# Nanobody variants against a Streptomyces DsbA family protein

The nanobody covered a mostly helical surface of its target, a DsbA family protein from Streptomyces. Leucine, isoleucine and alanine side chains formed a nonpolar patch there, bordered by charged residues, many of them acidic. All structures and binding effects described here were computed, and none were measured.

Target sequence: MSETNSPSAPSPAVLDVWCDLQCTDCHAALEDLRALRARYGDRLDIRLRHFPLEKHRHAYAAAQAAEEAAEQGRGWEFAEAVLARAGELGERGEAVLIEVAAGLGVDAEEVDTALIDGRHLLIVDADQAEGKAIGVTGTPTYVIDGERLDGGKSQEGLRERIEEIADRLLAG

Starting binder sequence: QLQLVESGGGLVQAGGSMRLSCAASRNIINFVFGWHRQAPGKQRELVAKIYETSADDADSVKGRFTISRDNTKNTVYLQMNSLKVEDTAVYYCAAAEVSTKRLYWGQGTQVTVSS

A model of the two together, with the target as the first chain:
């Protein structure tokens, strides 16, 4: 049966957030992300895009672990918990990732297996390459409706700009 | 949904070469591909990956394996040279769809390197 004249449900607006999970500026950005989730709910799809920085020796592992946690339904919860422990991650490495997984009910043995077998390296590398291609040089960097917003030094005004764009997209 | 079918595996003597193929059920442009392997009694490991034109091999196979892609045939290849007994494994094609982050695996093909 065809519903040729029925309007389809609108698609959510998409906000890509390019993050390094060892980055303190990304940790600081979580307050705005929580506010955006509260305001828009499912109407704004906030997506984690990986941009591990060379200076952060455990960021690449953290990105892979976050992708495994996401496959288990705990992607942003895992990423936020790791960001809250970024100093420990820098000092203790992968042990922190395993502890965060266990604390969230993510299968920590599967996280460890995923880090060893490299299954998520494919998308982490693709995220980083695409970030570089669109001009990401630091984290966090936001992209919504093709507009890049650089949040690495200051979050001032960025949430308001994201809201302006999201409201426009959702008004349709 | 993406289906991946590996072919080209089999028996080869040490020092020899072999080319694996991974046929995808649809257009591969928006995908990142990798070849992984699992040797008897070991965990699976990535041996090569490719995104667009950027390809890389793992240290464990450094300089001996080359991944490539043919977008017109929706096929990804693994050229394996200077094969060693240690390369004996089931080889899996894997693909990650960039927009959805969905990960797809083939069923695997056995490569056996005899001394």

Residues are numbered sequentially along each chain, without an antibody numbering scheme. In the starting model, binder V32 and A96 rested against target L122, while binder K49 formed a salt bridge with target D125. Each design mutated the running best and was compared with it.

## 1. S99->G

Binder S99, in CDR3, only grazed target R47. The call for S99->G was that predicted binding went up.

G99 made a backbone hydrogen bond to target E130. Binder V98 gained packing on target A126 and E130, and binder V32 on target D125. In exchange, binder R44 lost its salt bridge to target D117, and binder K101 and L103 came off target I123 and R119, respectively. Glycine allows backbone angles that other residues disfavor, which probably let the loop settle against the helix. The mutation was carried forward.

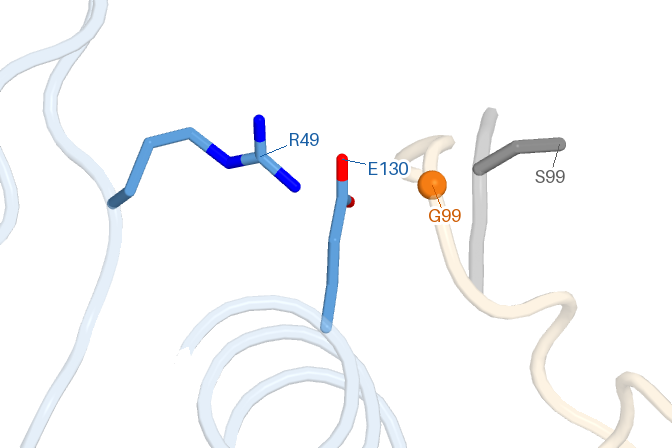
S99->G near target R49 and E130, with the old binder laid onto the new pose, the old side chain gray, the new residue orange and target residues blue. In every panel, a dashed line is a polar contact in that particular model; the text goes by what most predictions agree on, which may be fewer bonds.

## 2. A94->M + K101->H

In CDR3, binder A94 had marginal contact with target L122. Binder K101 formed salt bridges with target E67 and D127, packed against E67 and lay near the like-charged target R49. With A94->M + K101->H, predicted affinity worsened sharply.

M94 only brushed target R119. H101 hydrogen-bonded to both acids and packed against target E67 and I123, while binder V32 and K49 lost some helix packing. Trading salt bridges for a mostly neutral histidine was a plausible cost, but neither mutation was tested alone. Both were dropped.

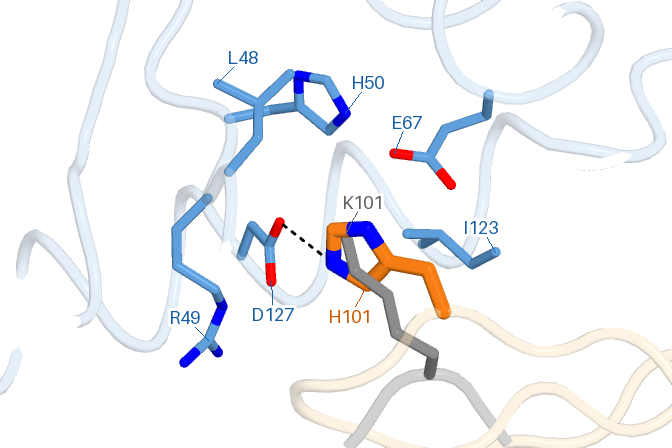
K101->H with target L48, R49, H50, E67, I123 and D127.

## 3. G99->L

Binder G99 held target E130 through a backbone hydrogen bond. G99->L on the binder put modelled binding below the running best.

L99 scarcely touched E130 and the hydrogen bond was gone, although binder K101 regained packing on target I123. Leucine probably could not support the loop shape that glycine allowed. G99 stayed.

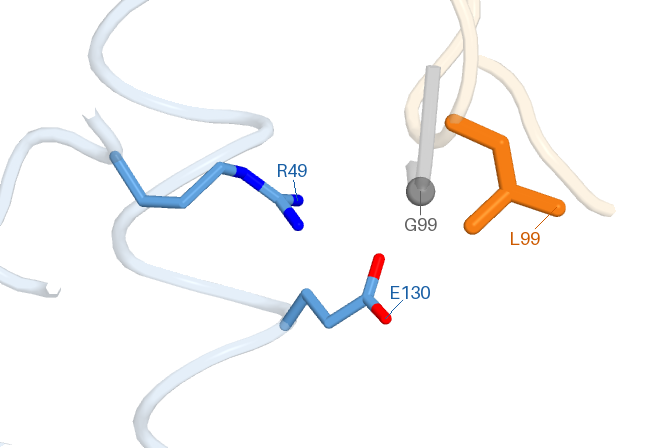
G99->L with target R49 and E130.

## 4. G99->A

This mutation added just a methyl group to binder G99, the backbone partner of target E130. The call for G99->A was that predicted binding went down.

A99 kept no steady target contact. Binder V32 came off target D125, while binder K101 picked up target I123. Serine, leucine and alanine had all trailed glycine, suggesting that the position needed backbone freedom or had no room for a side chain in the preferred loop shape. Glycine was retained.

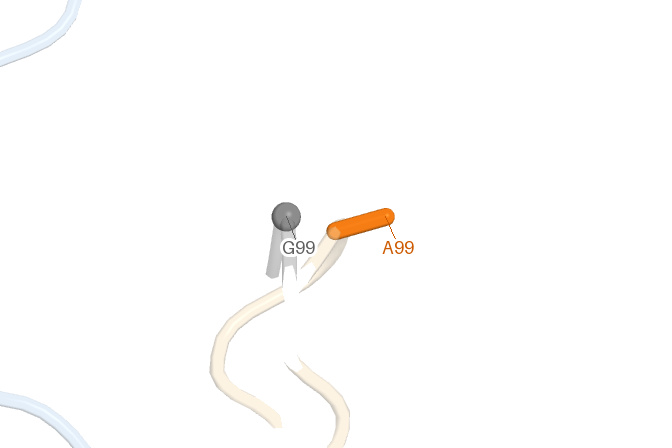
G99->A, with the old binder laid onto the new pose and no target residue near enough to draw.

## 5. F33->M + D57->Y

Binder F33, in CDR1, lightly touched target L122, and binder D57, in CDR2, had no lasting target contact. With F33->M + D57->Y, computed affinity improved.

M33 still only grazed L122, and Y57 made no steady contact, so the contacts did not explain the gain. A change in loop support or one less negative charge near an acidic surface might have helped, but neither mutation could be credited alone. Both were carried forward.

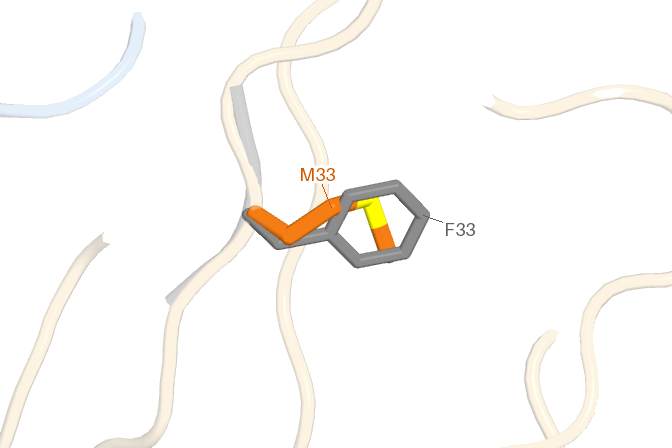
F33->M, with no target residue close enough to be shown.

## 6. Y51->L

Binder Y51, in CDR2, lay against target A129. Y51->L on the binder lowered predicted binding relative to the running best.

L51 packed against the same alanine, leaving the loss unexplained by contacts. A broad aromatic ring may have covered this small side chain better than a branched leucine could. Y51 stayed.

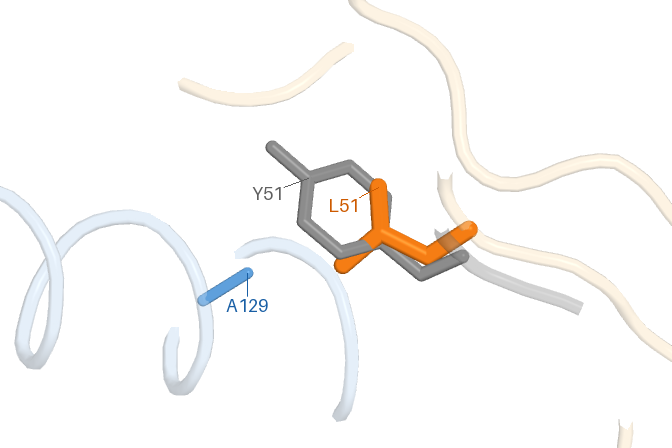
Y51->L beside target A129.

## 7. K101->R

Binder K101 formed salt bridges with target E67 and D127, packed against E67 and hydrogen-bonded to the backbone of target L48, close to the positive target R49. The call for K101->R was that modelled binding went up.

R101 kept both salt bridges, remained near R49 and packed against target I123 and D127. The L48 bond and E67 packing disappeared, as did contact between binder A96 and target I123. Arginine's longer reach and broad guanidinium group probably suited the two acids better. This design became the running best.

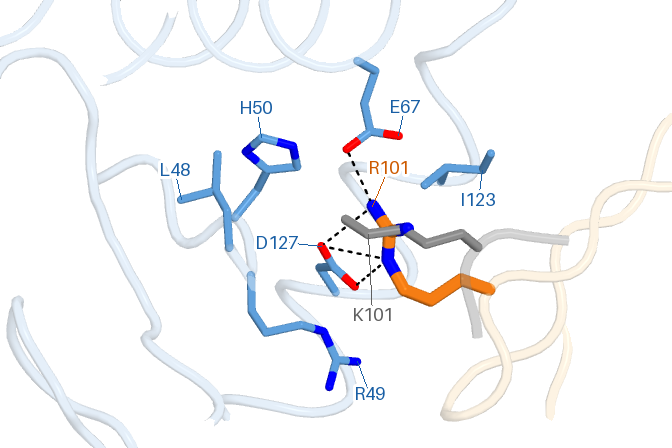
K101->R among target L48, R49, H50, E67, I123 and D127.

## 8. R101->N

Binder R101 paired with target E67 and D127 while lying along target I123. After R101->N, predicted affinity worsened.

N101 barely reached I123 and made neither salt bridge. Binder A96 regained packing on that isoleucine, without making up the difference. Asparagine apparently lacked both the length and the charge to engage the acids. R101 was kept.

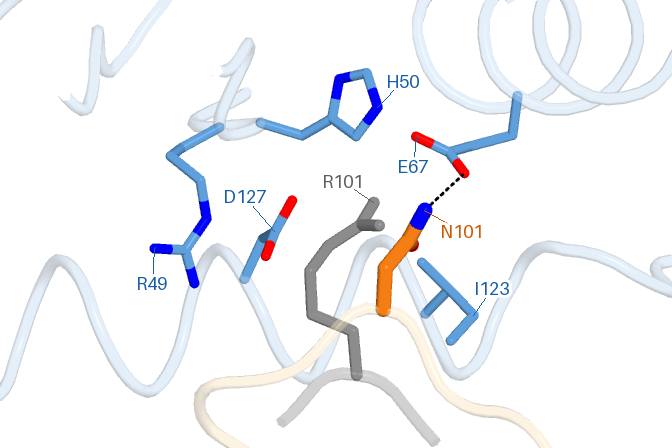
R101->N with target R49, H50, E67, I123 and D127.

## 9. R101->W

A large aromatic residue replaced binder R101, the salt-bridge partner of target E67 and D127. R101->W on the binder left computed binding below the running best.

W101 packed against target R47 and R49 and hydrogen-bonded to target D127. Binder A96 gained target I123, and binder V98 lost target A129. Bulk and a neutral hydrogen bond seemed a poor exchange for charge pairing, and arginine stayed.

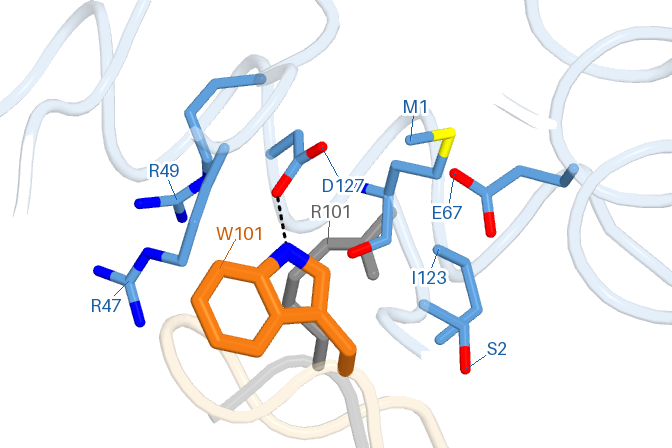
R101->W with nearby target residues, including R47, R49, E67, I123 and D127.

## 10. Y51->R + A96->L

Binder Y51 rested on target A129, and binder A96, in CDR3, on target L122. The call for Y51->R + A96->L was that predicted binding fell steeply.

The binder could not be placed reliably on the target, so no new contacts could be assigned. Leucine may have crowded the helix, or arginine may have been a poor substitute for the aromatic ring, but their effects could not be separated. Neither was kept.

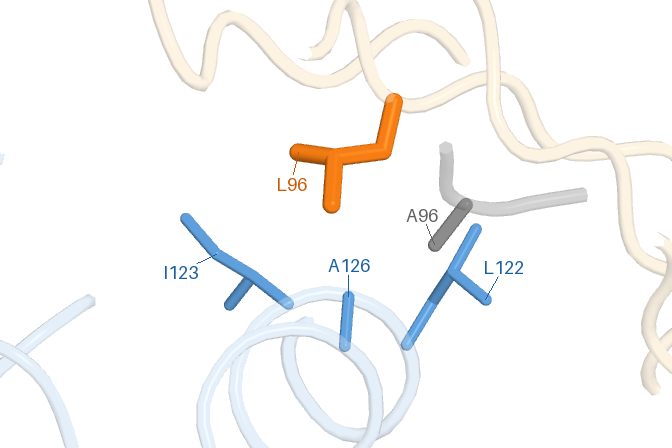
A96->L with target L122, I123 and A126.

## 11. A96->V + R102->P

Binder A96 packed against target L122, while binder R102, also in CDR3, had no stable target contact. With A96->V + R102->P, modelled affinity worsened.

V96 touched target L122, I123 and A126, P102 made no steady contact, and the framework gained some packing. However, binder G99 lost its hydrogen bond to target E130, binder H36 lost its bond to the backbone of target G118, and binder L103 left target I123. Either valine's bulk or proline's rigidity could have shifted the fit, trading hydrogen bonds for packing. The pair was dropped.

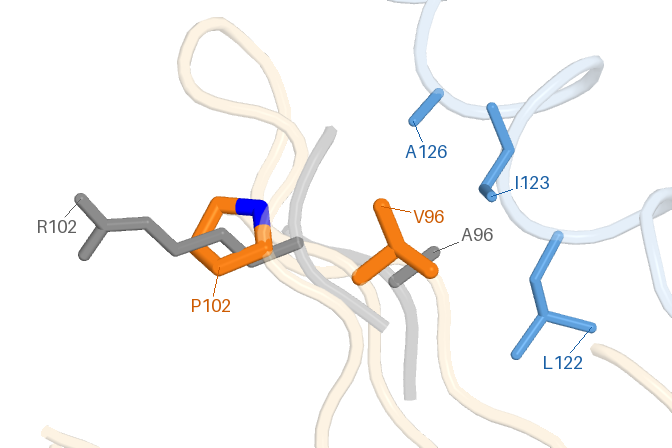
A96->V + R102->P with target L122, I123 and A126.

## 12. V32->K

Binder V32, in CDR1, sat against target L122, D125 and A126. V32->K on the binder put predicted binding far below the running best.

K32 still touched D125 and A126, but lost L122 and formed no salt bridge with the aspartate. Binder Y51 came off target A129, while binder A96 gained target I123. The likely cost was placing a long, charged side chain in a snug, largely nonpolar site without pairing its charge. V32 stayed.

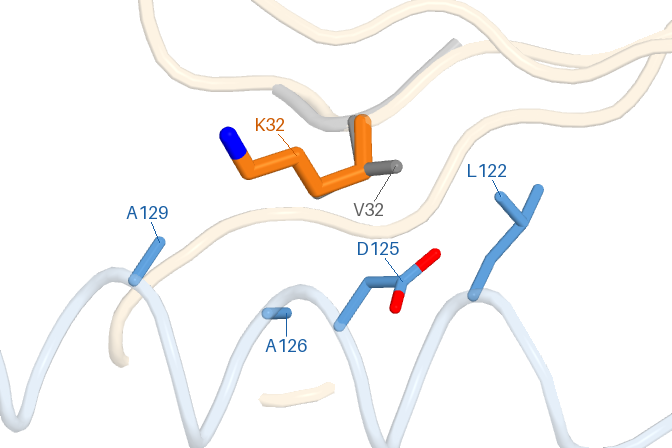
V32->K with target L122, D125, A126 and A129.

## 13. Y51->M + R101->N

Binder Y51 covered target A129, and binder R101 bridged target E67 and D127. The call for Y51->M + R101->N was that computed binding dropped sharply.

M51 only skimmed target D125 and A129, and N101 only skimmed target E67 and I123. Binder V98 also lost target A129. R101->N alone had cost less in design 8, suggesting that removing the tyrosine ring added to the loss, in line with design 6. Both mutations were discarded.

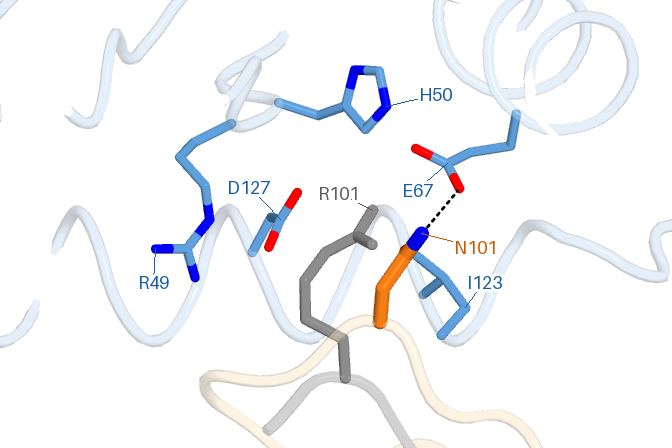
The R101->N mutation of this pair, with target R49, H50, E67, I123 and D127.

## 14. R101->V

Binder R101 combined packing on target I123 with salt bridges to target E67 and D127. After R101->V, predicted affinity worsened greatly.

V101 made only glancing contact with I123, and binder V98 lost target A129. A short nonpolar side chain presumably offered the acids nothing, although the contacts did not show why valine fared worse than asparagine. R101 remained.

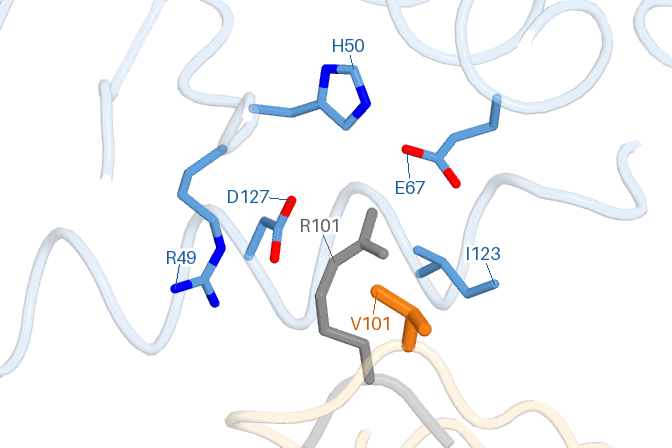
R101->V with target R49, H50, E67, I123 and D127.

## 15. A95->V

Binder A95, in CDR3, was at the edge of contact with target L122. A95->V on the binder left modelled binding about level with the running best.

V95 touched L122 just as lightly, so the added methyl groups probably contributed little to the interface. The mutation was not carried forward.

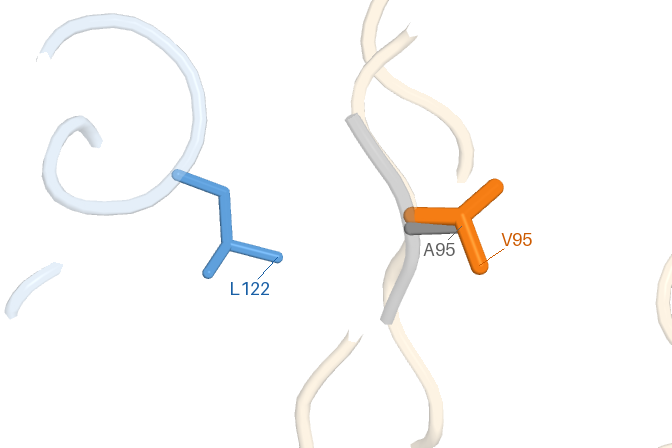
A95->V near target L122.

## 16. E97->Y

Binder E97, in CDR3, just brushed target A126. The call for E97->Y was that predicted binding went down.

Y97 made the same faint contact, which did not explain the loss. An indirect effect on the loop's shape was possible. E97 stayed.

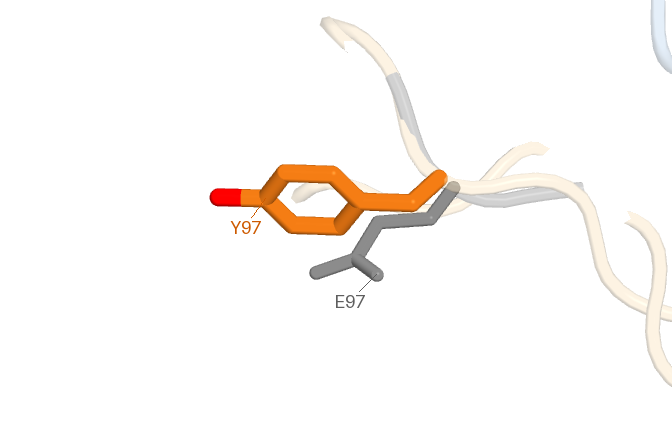
E97->Y, with no target residue within drawing range.

## 17. S54->N

Binder S54, in CDR2, had no persistent contact with the target. With S54->N, predicted affinity was roughly maintained.

N54 found no steady partner either, although binder A96 gained packing on target I123. Exchanging small polar residues outside the interface probably mattered little. The running best was unchanged.

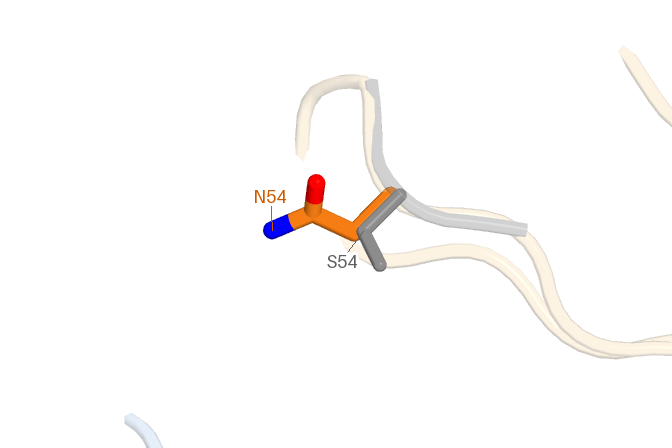
S54->N, with no target residue near enough to appear.

## The overall best and what the target favored

Design 7 was the overall best, carrying F33->M + D57->Y + S99->G + K101->R. Its predicted binding was far better than that of the start, and its interface was modelled with confidence.

Final binder sequence: QLQLVESGGGLVQAGGSMRLSCAASRNIINFVMGWHRQAPGKQRELVAKIYETSADYADSVKGRFTISRDNTKNTVYLQMNSLKVEDTAVYYCAAAEVGTRRLYWGQGTQVTVSS

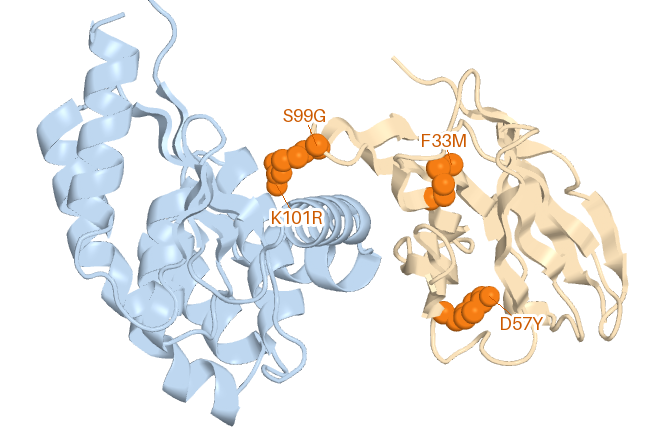
The whole final complex, with the target pale blue, the binder pale orange and side chains that differ from the start as orange spheres.

The predictions favored close nonpolar coverage of target L122, I123, A126 and A129, supplied by binder V32, A96, V98 and L103 and the aromatic ring of Y51. The framework extended this surface, with binder Q43 on target I116, binder L46 on target L121 and binder H36 hydrogen-bonded to the backbone of target G118.

At the acidic border, they favored long, positive side chains. Binder K49 paired with target D125, though it was never varied, and arginine was the best residue tried at binder position 101 for engaging target E67 and D127. Glycine was preferred at binder position 99, where the backbone bonded to target E130.

On the binder, the predictions argued against a side chain at 99, neutral residues at 101, lysine at 32, tyrosine at 97 and loss of the ring at 51. Larger residues at 96 also fared poorly, although only paired mutations tested them. Overall, the models favored compact nonpolar residues against the middle of the helix, with positive charges placed where they could reach the surrounding acids.